A minibinder against an iron-only hydrogenase system regulator

The binder covers one face of a β-sheet, along with the sheet's exposed edge, on the iron-only hydrogenase system regulator from Thermoanaerobacteraceae. The face is largely hydrophobic with some polar side chains set into it, while the edge offers backbone hydrogen bonds to an incoming strand.

Target sequence: MSLYIVGISVDNRSEFGVKVQEVLTKHGENIIARFGIHDSQNGSGIITLNVRGDKKFMEELAEELTAIPTVTVKYVDLK

Starting binder, 88 residues: DEEDEEDEAADEEAERLLAGYLRMPRSAMRRLRAAGLSNEEIAASSRLMSEMARARGIPVEAVSAESDDDVDLTQDANDTVNVTVRLR

Modelled complex:
């Protein structure tokens, strides 16, 4: 069980932001904290998460997020 | 009272670690620590957010939340702490 920092970038938030939120809600038990910046003028958003899980969980979360158009994900294992 | 003094010392440490990166109000940092994050983990999140903001051409000053009025701070049914900053 590790702590990850996850960075998520969304370019077309009005179109794809709901899908990002659906993924985060699905995994909400593993998310300790969410930090977000919303650029409403450009319709983009940046989100960081503090996620508790093993490597398999993190890989699945990243895969689900990157499947959404315009969404990019990076993560760092803090352990 | 004793808890408040420990929180102030922790706030000061976090503020030192966040210098030059995205800052957040002490209320947000206290909620994050109560959720089980260390100051180092909070600072690592700020550094990642700062890096991503800079990569998009957003200056850190535009995204720093220096008072409670600059953030939306909530906690949902999973006890997830949500901190949202809007660009000025």
């Amino acid at each position: 069980m590790s702590l990850y920092i996850v960075g998520i970038s969304v370019d077309n938030r009005s179109e794809f932001g709901v899908k990002v939120q659906e993924v985060l809600t699905k995994h909400g038990e593993n998310i300790i904290a969410r930090f977000g910046i919303h650029d409403s003028q450009n319709g983009s958003g940046i989100i960081t998460l503090n996620v508790r899980g093993d490597k398999k969980f993190m890989e699945e979360l990243a895969e689900e997020l990157t499947a959404i158009p315009t969404v990019t994900v990076k993560y760092v294992d803090l352990k | 009272d004793e808890e408040d003094e420990e929180d102030e010392a922790a706030d000061e440490e976090a503020e030192r670690l966040l210098a030059g990166y995205l800052r957040m109000p002490r209320s947000a940092m206290r909620r994050l620590r109560a959720a089980g994050l260390s100051n180092e983990e909070i600072a690592a999140s700020s550094r990642l957010m700062s890096e991503m903001a800079r990569a998009r051409g957003i200056p850190v000053e535009a995204v720093s939340a220096e008072s409670d009025d600059d953030v939306d701070l909530t906690q949902d049914a999973n006890d997830t702490v949500n901190v949202t900053v809007r660009l000025r």

The binder's third helix lies across the face, over target I5, F35, I46, T48 and N50. Its second strand pairs with the edge from target I32 to H38. These structures and all binding changes come from computer prediction, not laboratory measurement. Each candidate is made from the best design so far, the baseline, and compared with it.

The first candidate is L48→M in the binder's third helix, where leucine rests on target I5, V6, G7, T48 and K74. The mutation leaves an equally good binder in the prediction, so the baseline stands. Methionine keeps all those neighbours except V6, and presumably one flexible hydrophobic side chain can stand in for the other.

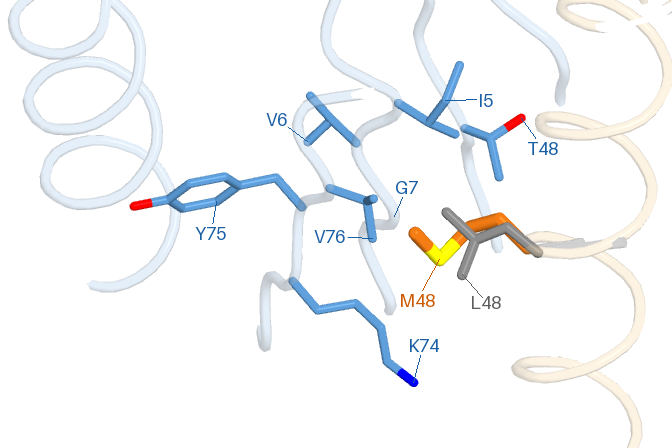
L48→M, with the old side chain in gray, the new one in orange and target residues, including I5, T48 and K74, in blue. Dashes in these pictures mark polar contacts in a single prediction; the text counts only contacts that most of the models share.

A44→I, a turn earlier in the helix, enlarges an alanine that touches target L78. Predicted binding is neither tighter nor looser, and alanine stays. Isoleucine also reaches target I5, but binder E41 loses target L78 and binder V85 loses its backbone hydrogen bond to target H38. The gain and the losses may cancel.

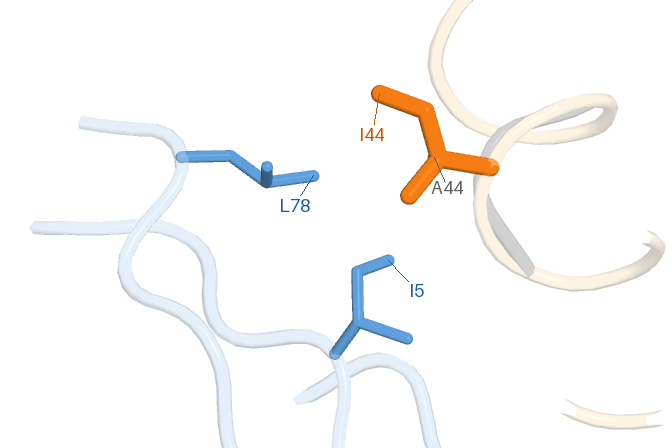
A44→I beside target I5 and L78.

Binder S45, next along the helix, hydrogen-bonds to target N50. If you make S45→H, predicted binding goes down, so serine is kept. Histidine touches target I5, T48, L49 and N50 and hydrogen-bonds to T48 and N50, while binder T80 loses a hydrogen bond to the backbone of target G28. Despite the added contacts, the ring may be crowding a spot where the helix sits close to the sheet.

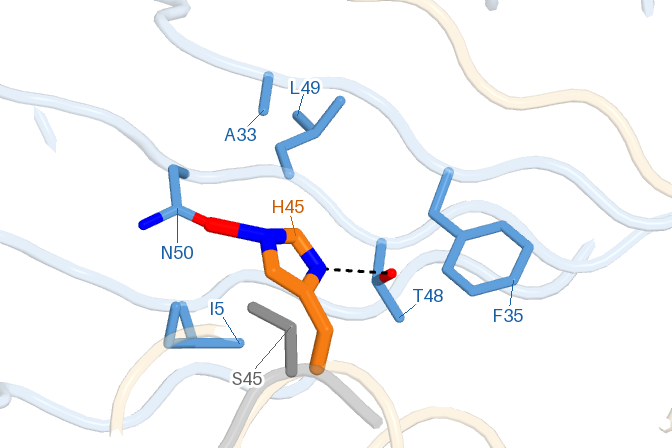
S45→H among target I5, A33, F35, T48, L49 and N50.

V83→N alters the binder's second strand, where valine pairs with the backbone of target R34 and G36 and leans against F35. This form is predicted to perform worse than the baseline and is set aside. The binder shifts on the target, and the asparagine makes no lasting contact. Asparagine is polar and a poorer strand former than valine, which probably undermines the pairing.

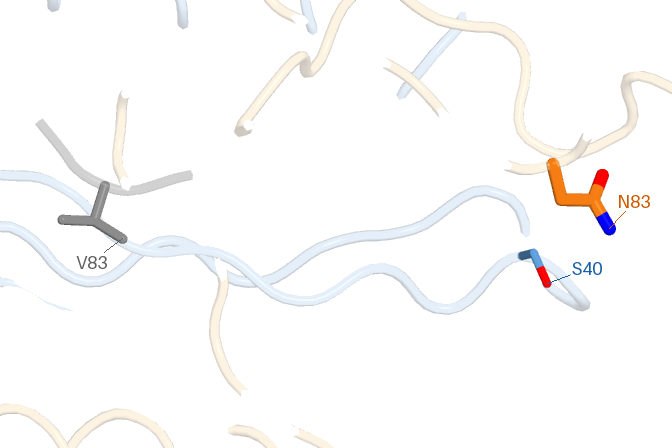
V83→N near target S40, with the old binder laid onto the new pose.

L48→K puts a charge in place of the leucine lying over target I5, V6, G7, T48 and K74. When it is introduced, modelled binding is essentially unchanged, and the baseline holds. Lysine touches only I5 and T48. Its aliphatic stem may supply enough packing while the amino group stays in solvent.

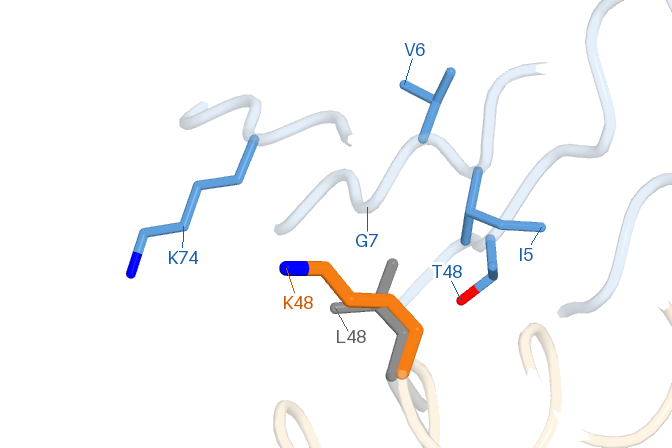
L48→K with target I5, V6, G7, T48 and K74.

L87→R sits in the loop after the binder's second strand, where leucine touches target I37 and D39. The mutation seems favorable to predicted binding, and this candidate becomes the baseline. Arginine forms a salt bridge with target D39, touches Q41 and makes a backbone hydrogen bond with H38. A positive charge likely suits the acidic neighbour better than leucine does, and the strand pairing now runs further.

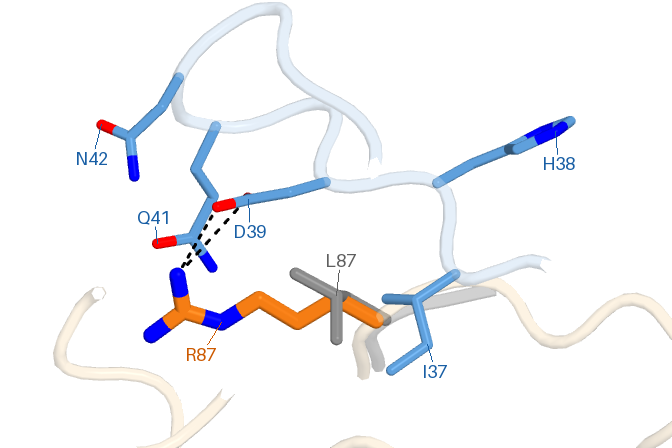
L87→R beside target I37, H38, D39, Q41 and N42.

L37→M changes a binder loop residue that sits against target I32 and N50. It leaves a weaker binder in the prediction and is dropped. Methionine keeps N50 but loses I32, which suggests that leucine's compact, branched shape matters as well as its hydrophobicity.

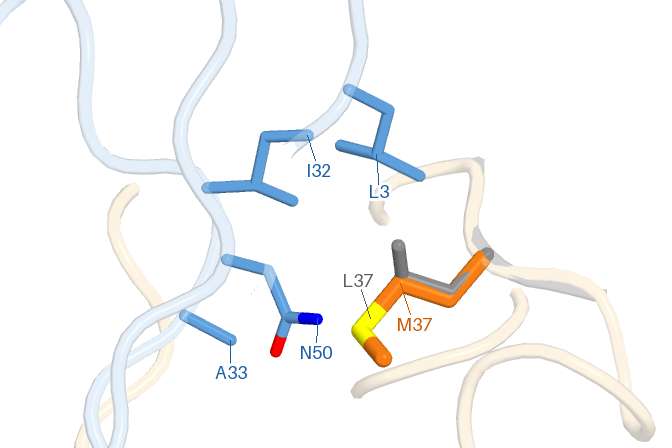
L37→M with target L3, I32, A33 and N50.

M49→T shortens a third-helix side chain that spans target F35, I37, I46 and T48. The modelled complex is neither tighter nor looser, so methionine remains. Threonine still touches F35 and I37 and now hydrogen-bonds to T48, which may make up for the lost packing.

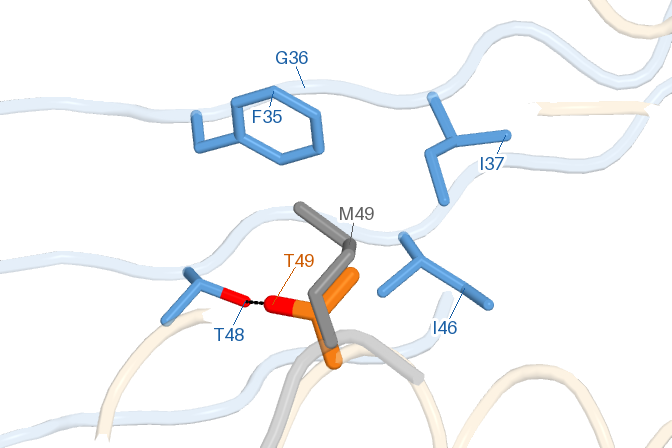
M49→T among target F35, G36, I37, I46 and T48.

L37→F returns to the loop leucine beside target I32 and N50. If you make this mutation, predicted binding falls sharply, and leucine stays. Phenylalanine keeps both neighbours and adds target A33, but binder N78 loses target E29 and binder T80 loses its hydrogen bond to target G28. The larger ring plausibly disturbs the nearby stretch that leads into the binder's second strand.

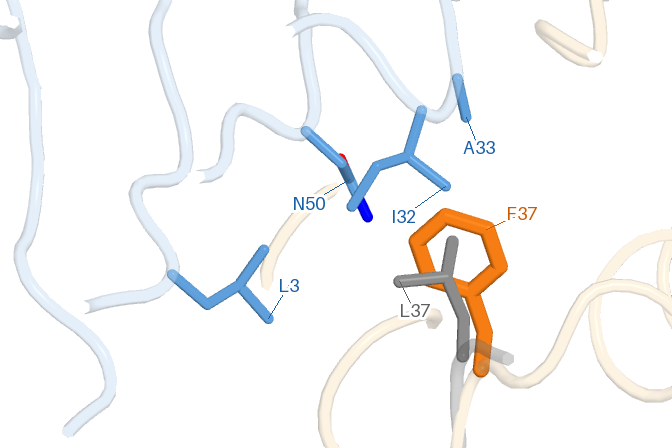
L37→F with target L3, I32, A33 and N50.

V85→F changes a strand residue whose backbone pairs with target G36 and H38. This form is predicted to perform better than the baseline and is carried forward with R87. Phenylalanine makes the same backbone bonds and no steady new side-chain contact with the target. Elsewhere binder A44 gains target I5 and some other packing lapses, so the contacts do not explain the improvement.

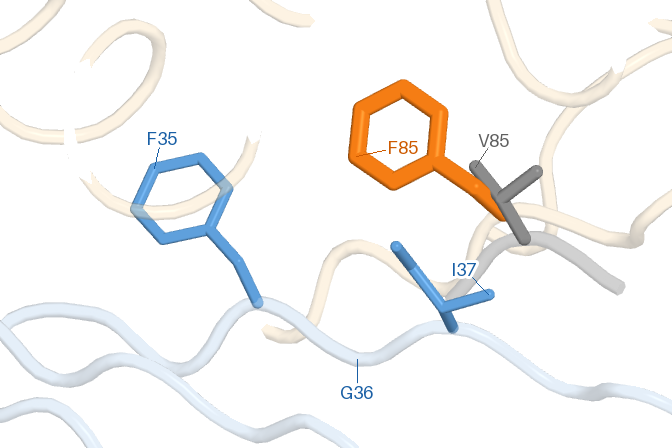
V85→F beside target F35, G36 and I37.

E41→Y replaces a glutamate early in the third helix that touches target L3. With it introduced, computed binding is essentially unchanged, and the baseline keeps glutamate. Tyrosine extends from L3 to target L78 and K79. These lie at the very end of the target chain, where extra contact may be worth little.

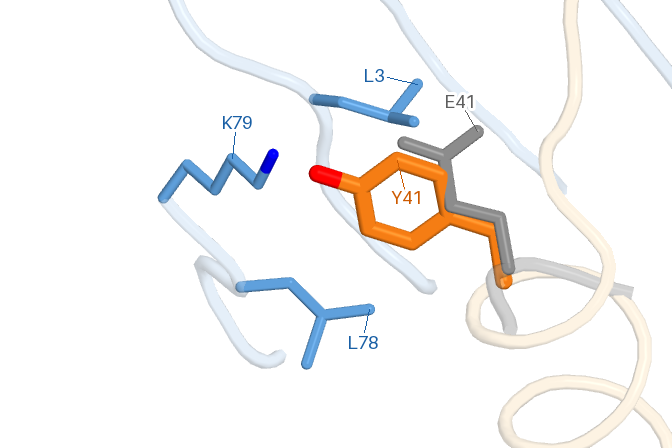
E41→Y with target L3, L78 and K79.

D1→S changes the binder's first residue, which has no persistent contact with the target. It appears favorable to binding in the prediction and joins F85 and R87 in the baseline. Serine makes no persistent contact either. The mutation removes a negative charge from a very acidic stretch, but nothing at the interface accounts for the result.

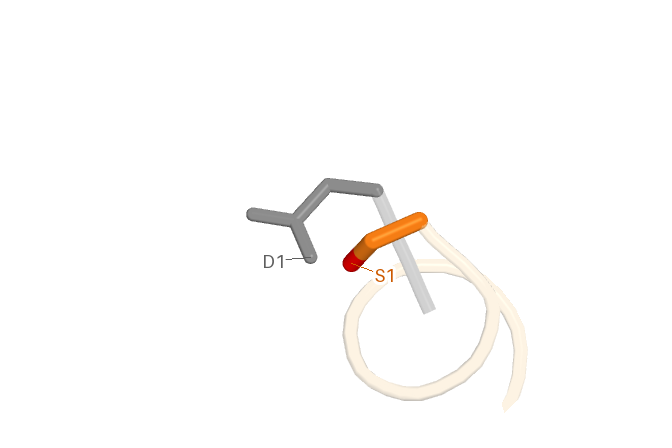
D1→S, with no target residue close enough to be drawn.

M52→L alters a third-helix methionine lying along target G7, I8, S9 and I46. It leaves an equally good binder by prediction and is not adopted. Leucine reaches only G7 and I46, and binder R56 loses its hydrogen bond to target S9. Binder L48 meanwhile picks up target G7 and K74, perhaps compensating.

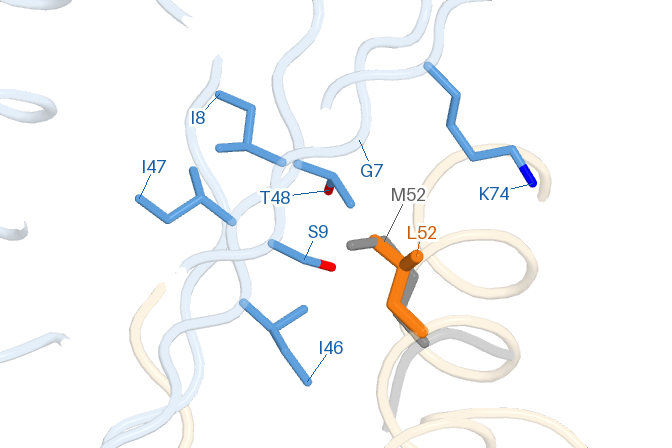
M52→L near target G7, I8, S9, I46 and K74.

M49→D places an acid where methionine covers target F35, G36, I37, I46 and T48. This is expected to make a looser binder, and the baseline is retained. Aspartate touches F35 and I37 and hydrogen-bonds to the side chain and backbone of T48. Threonine is tolerated with similar contacts, so the likely cost is burying a charge among hydrophobic residues.

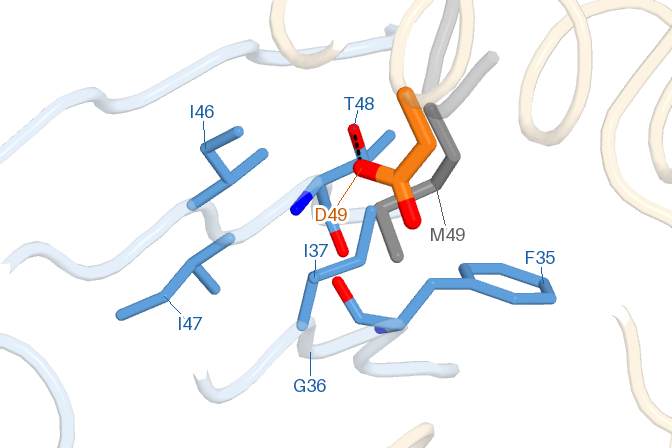
M49→D among target F35, G36, I37, I46 and T48.

L48→K comes up again on the current baseline, where leucine touches just target I5 and T48. Make the mutation here and predicted binding stays put, so leucine remains. Lysine keeps both contacts, supporting the idea that an aliphatic stem is enough at this position.

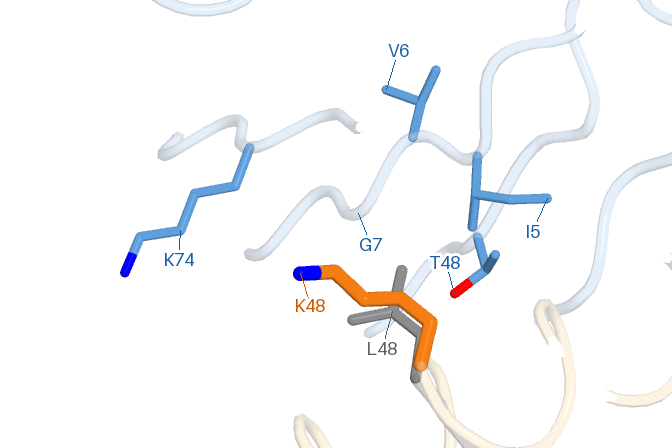
L48→K beside target I5, V6, G7, T48 and K74.

S45→Y replaces the helix serine that now touches target F35 as well as hydrogen-bonding to N50. This form is predicted to perform far worse than the baseline and is discarded. Tyrosine contacts target I5, A33, F35, T48, L49 and N50, with hydrogen bonds to the target backbone, but binder L37 comes away from target L3 and I32. As with histidine, the trouble is probably bulk, and the larger ring costs more.

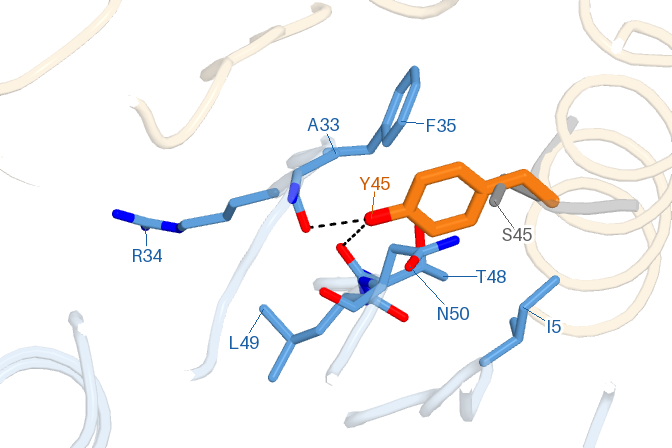
S45→Y among target I5, A33, F35, T48, L49 and N50.

The best design of the series carries D1→S + V85→F + L87→R. It ranks far above the start in predicted binding, and its interface is modelled with confidence.

Its sequence: SEEDEEDEAADEEAERLLAGYLRMPRSAMRRLRAAGLSNEEIAASSRLMSEMARARGIPVEAVSAESDDDVDLTQDANDTVNVTFRRR

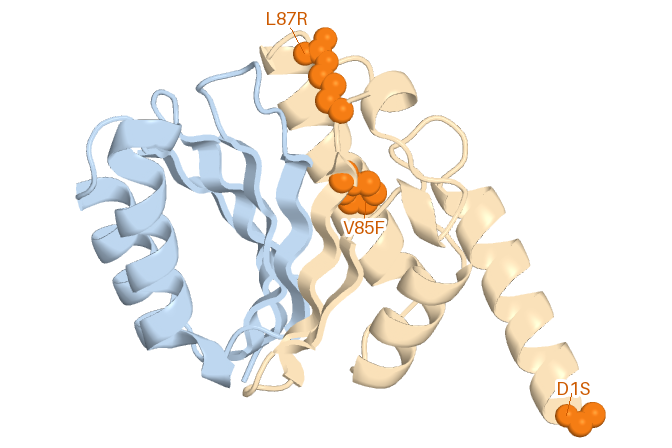
The whole final complex, with the target in pale blue, the binder in pale orange and the side chains of D1→S + V85→F + L87→R as orange spheres.

Against this target, the predictions favor a binder strand paired with the sheet edge through positions 81, 83, 85 and 87. They prefer hydrophobic, strand-forming valine to asparagine at 83, beside target F35, and arginine to leucine at 87, beside target D39. Phenylalanine at 85 and serine at 1 are also favored, for reasons the contacts do not reveal.

On the sheet face, they favor a small serine at binder position 45 and leucine at 37, both next to target N50. Binder position 49 takes an uncharged residue, methionine or threonine, while 41, 44, 48 and 52 tolerate the substitutions tried. Binder R56 forms a salt bridge with target D11, though no candidate tests it. The things to avoid are rings at 45, methionine or phenylalanine at 37, an acid at 49 and anything that unpairs the strand at 83. At the snug positions, a side chain that fits appears to count for more than one that touches more of the target.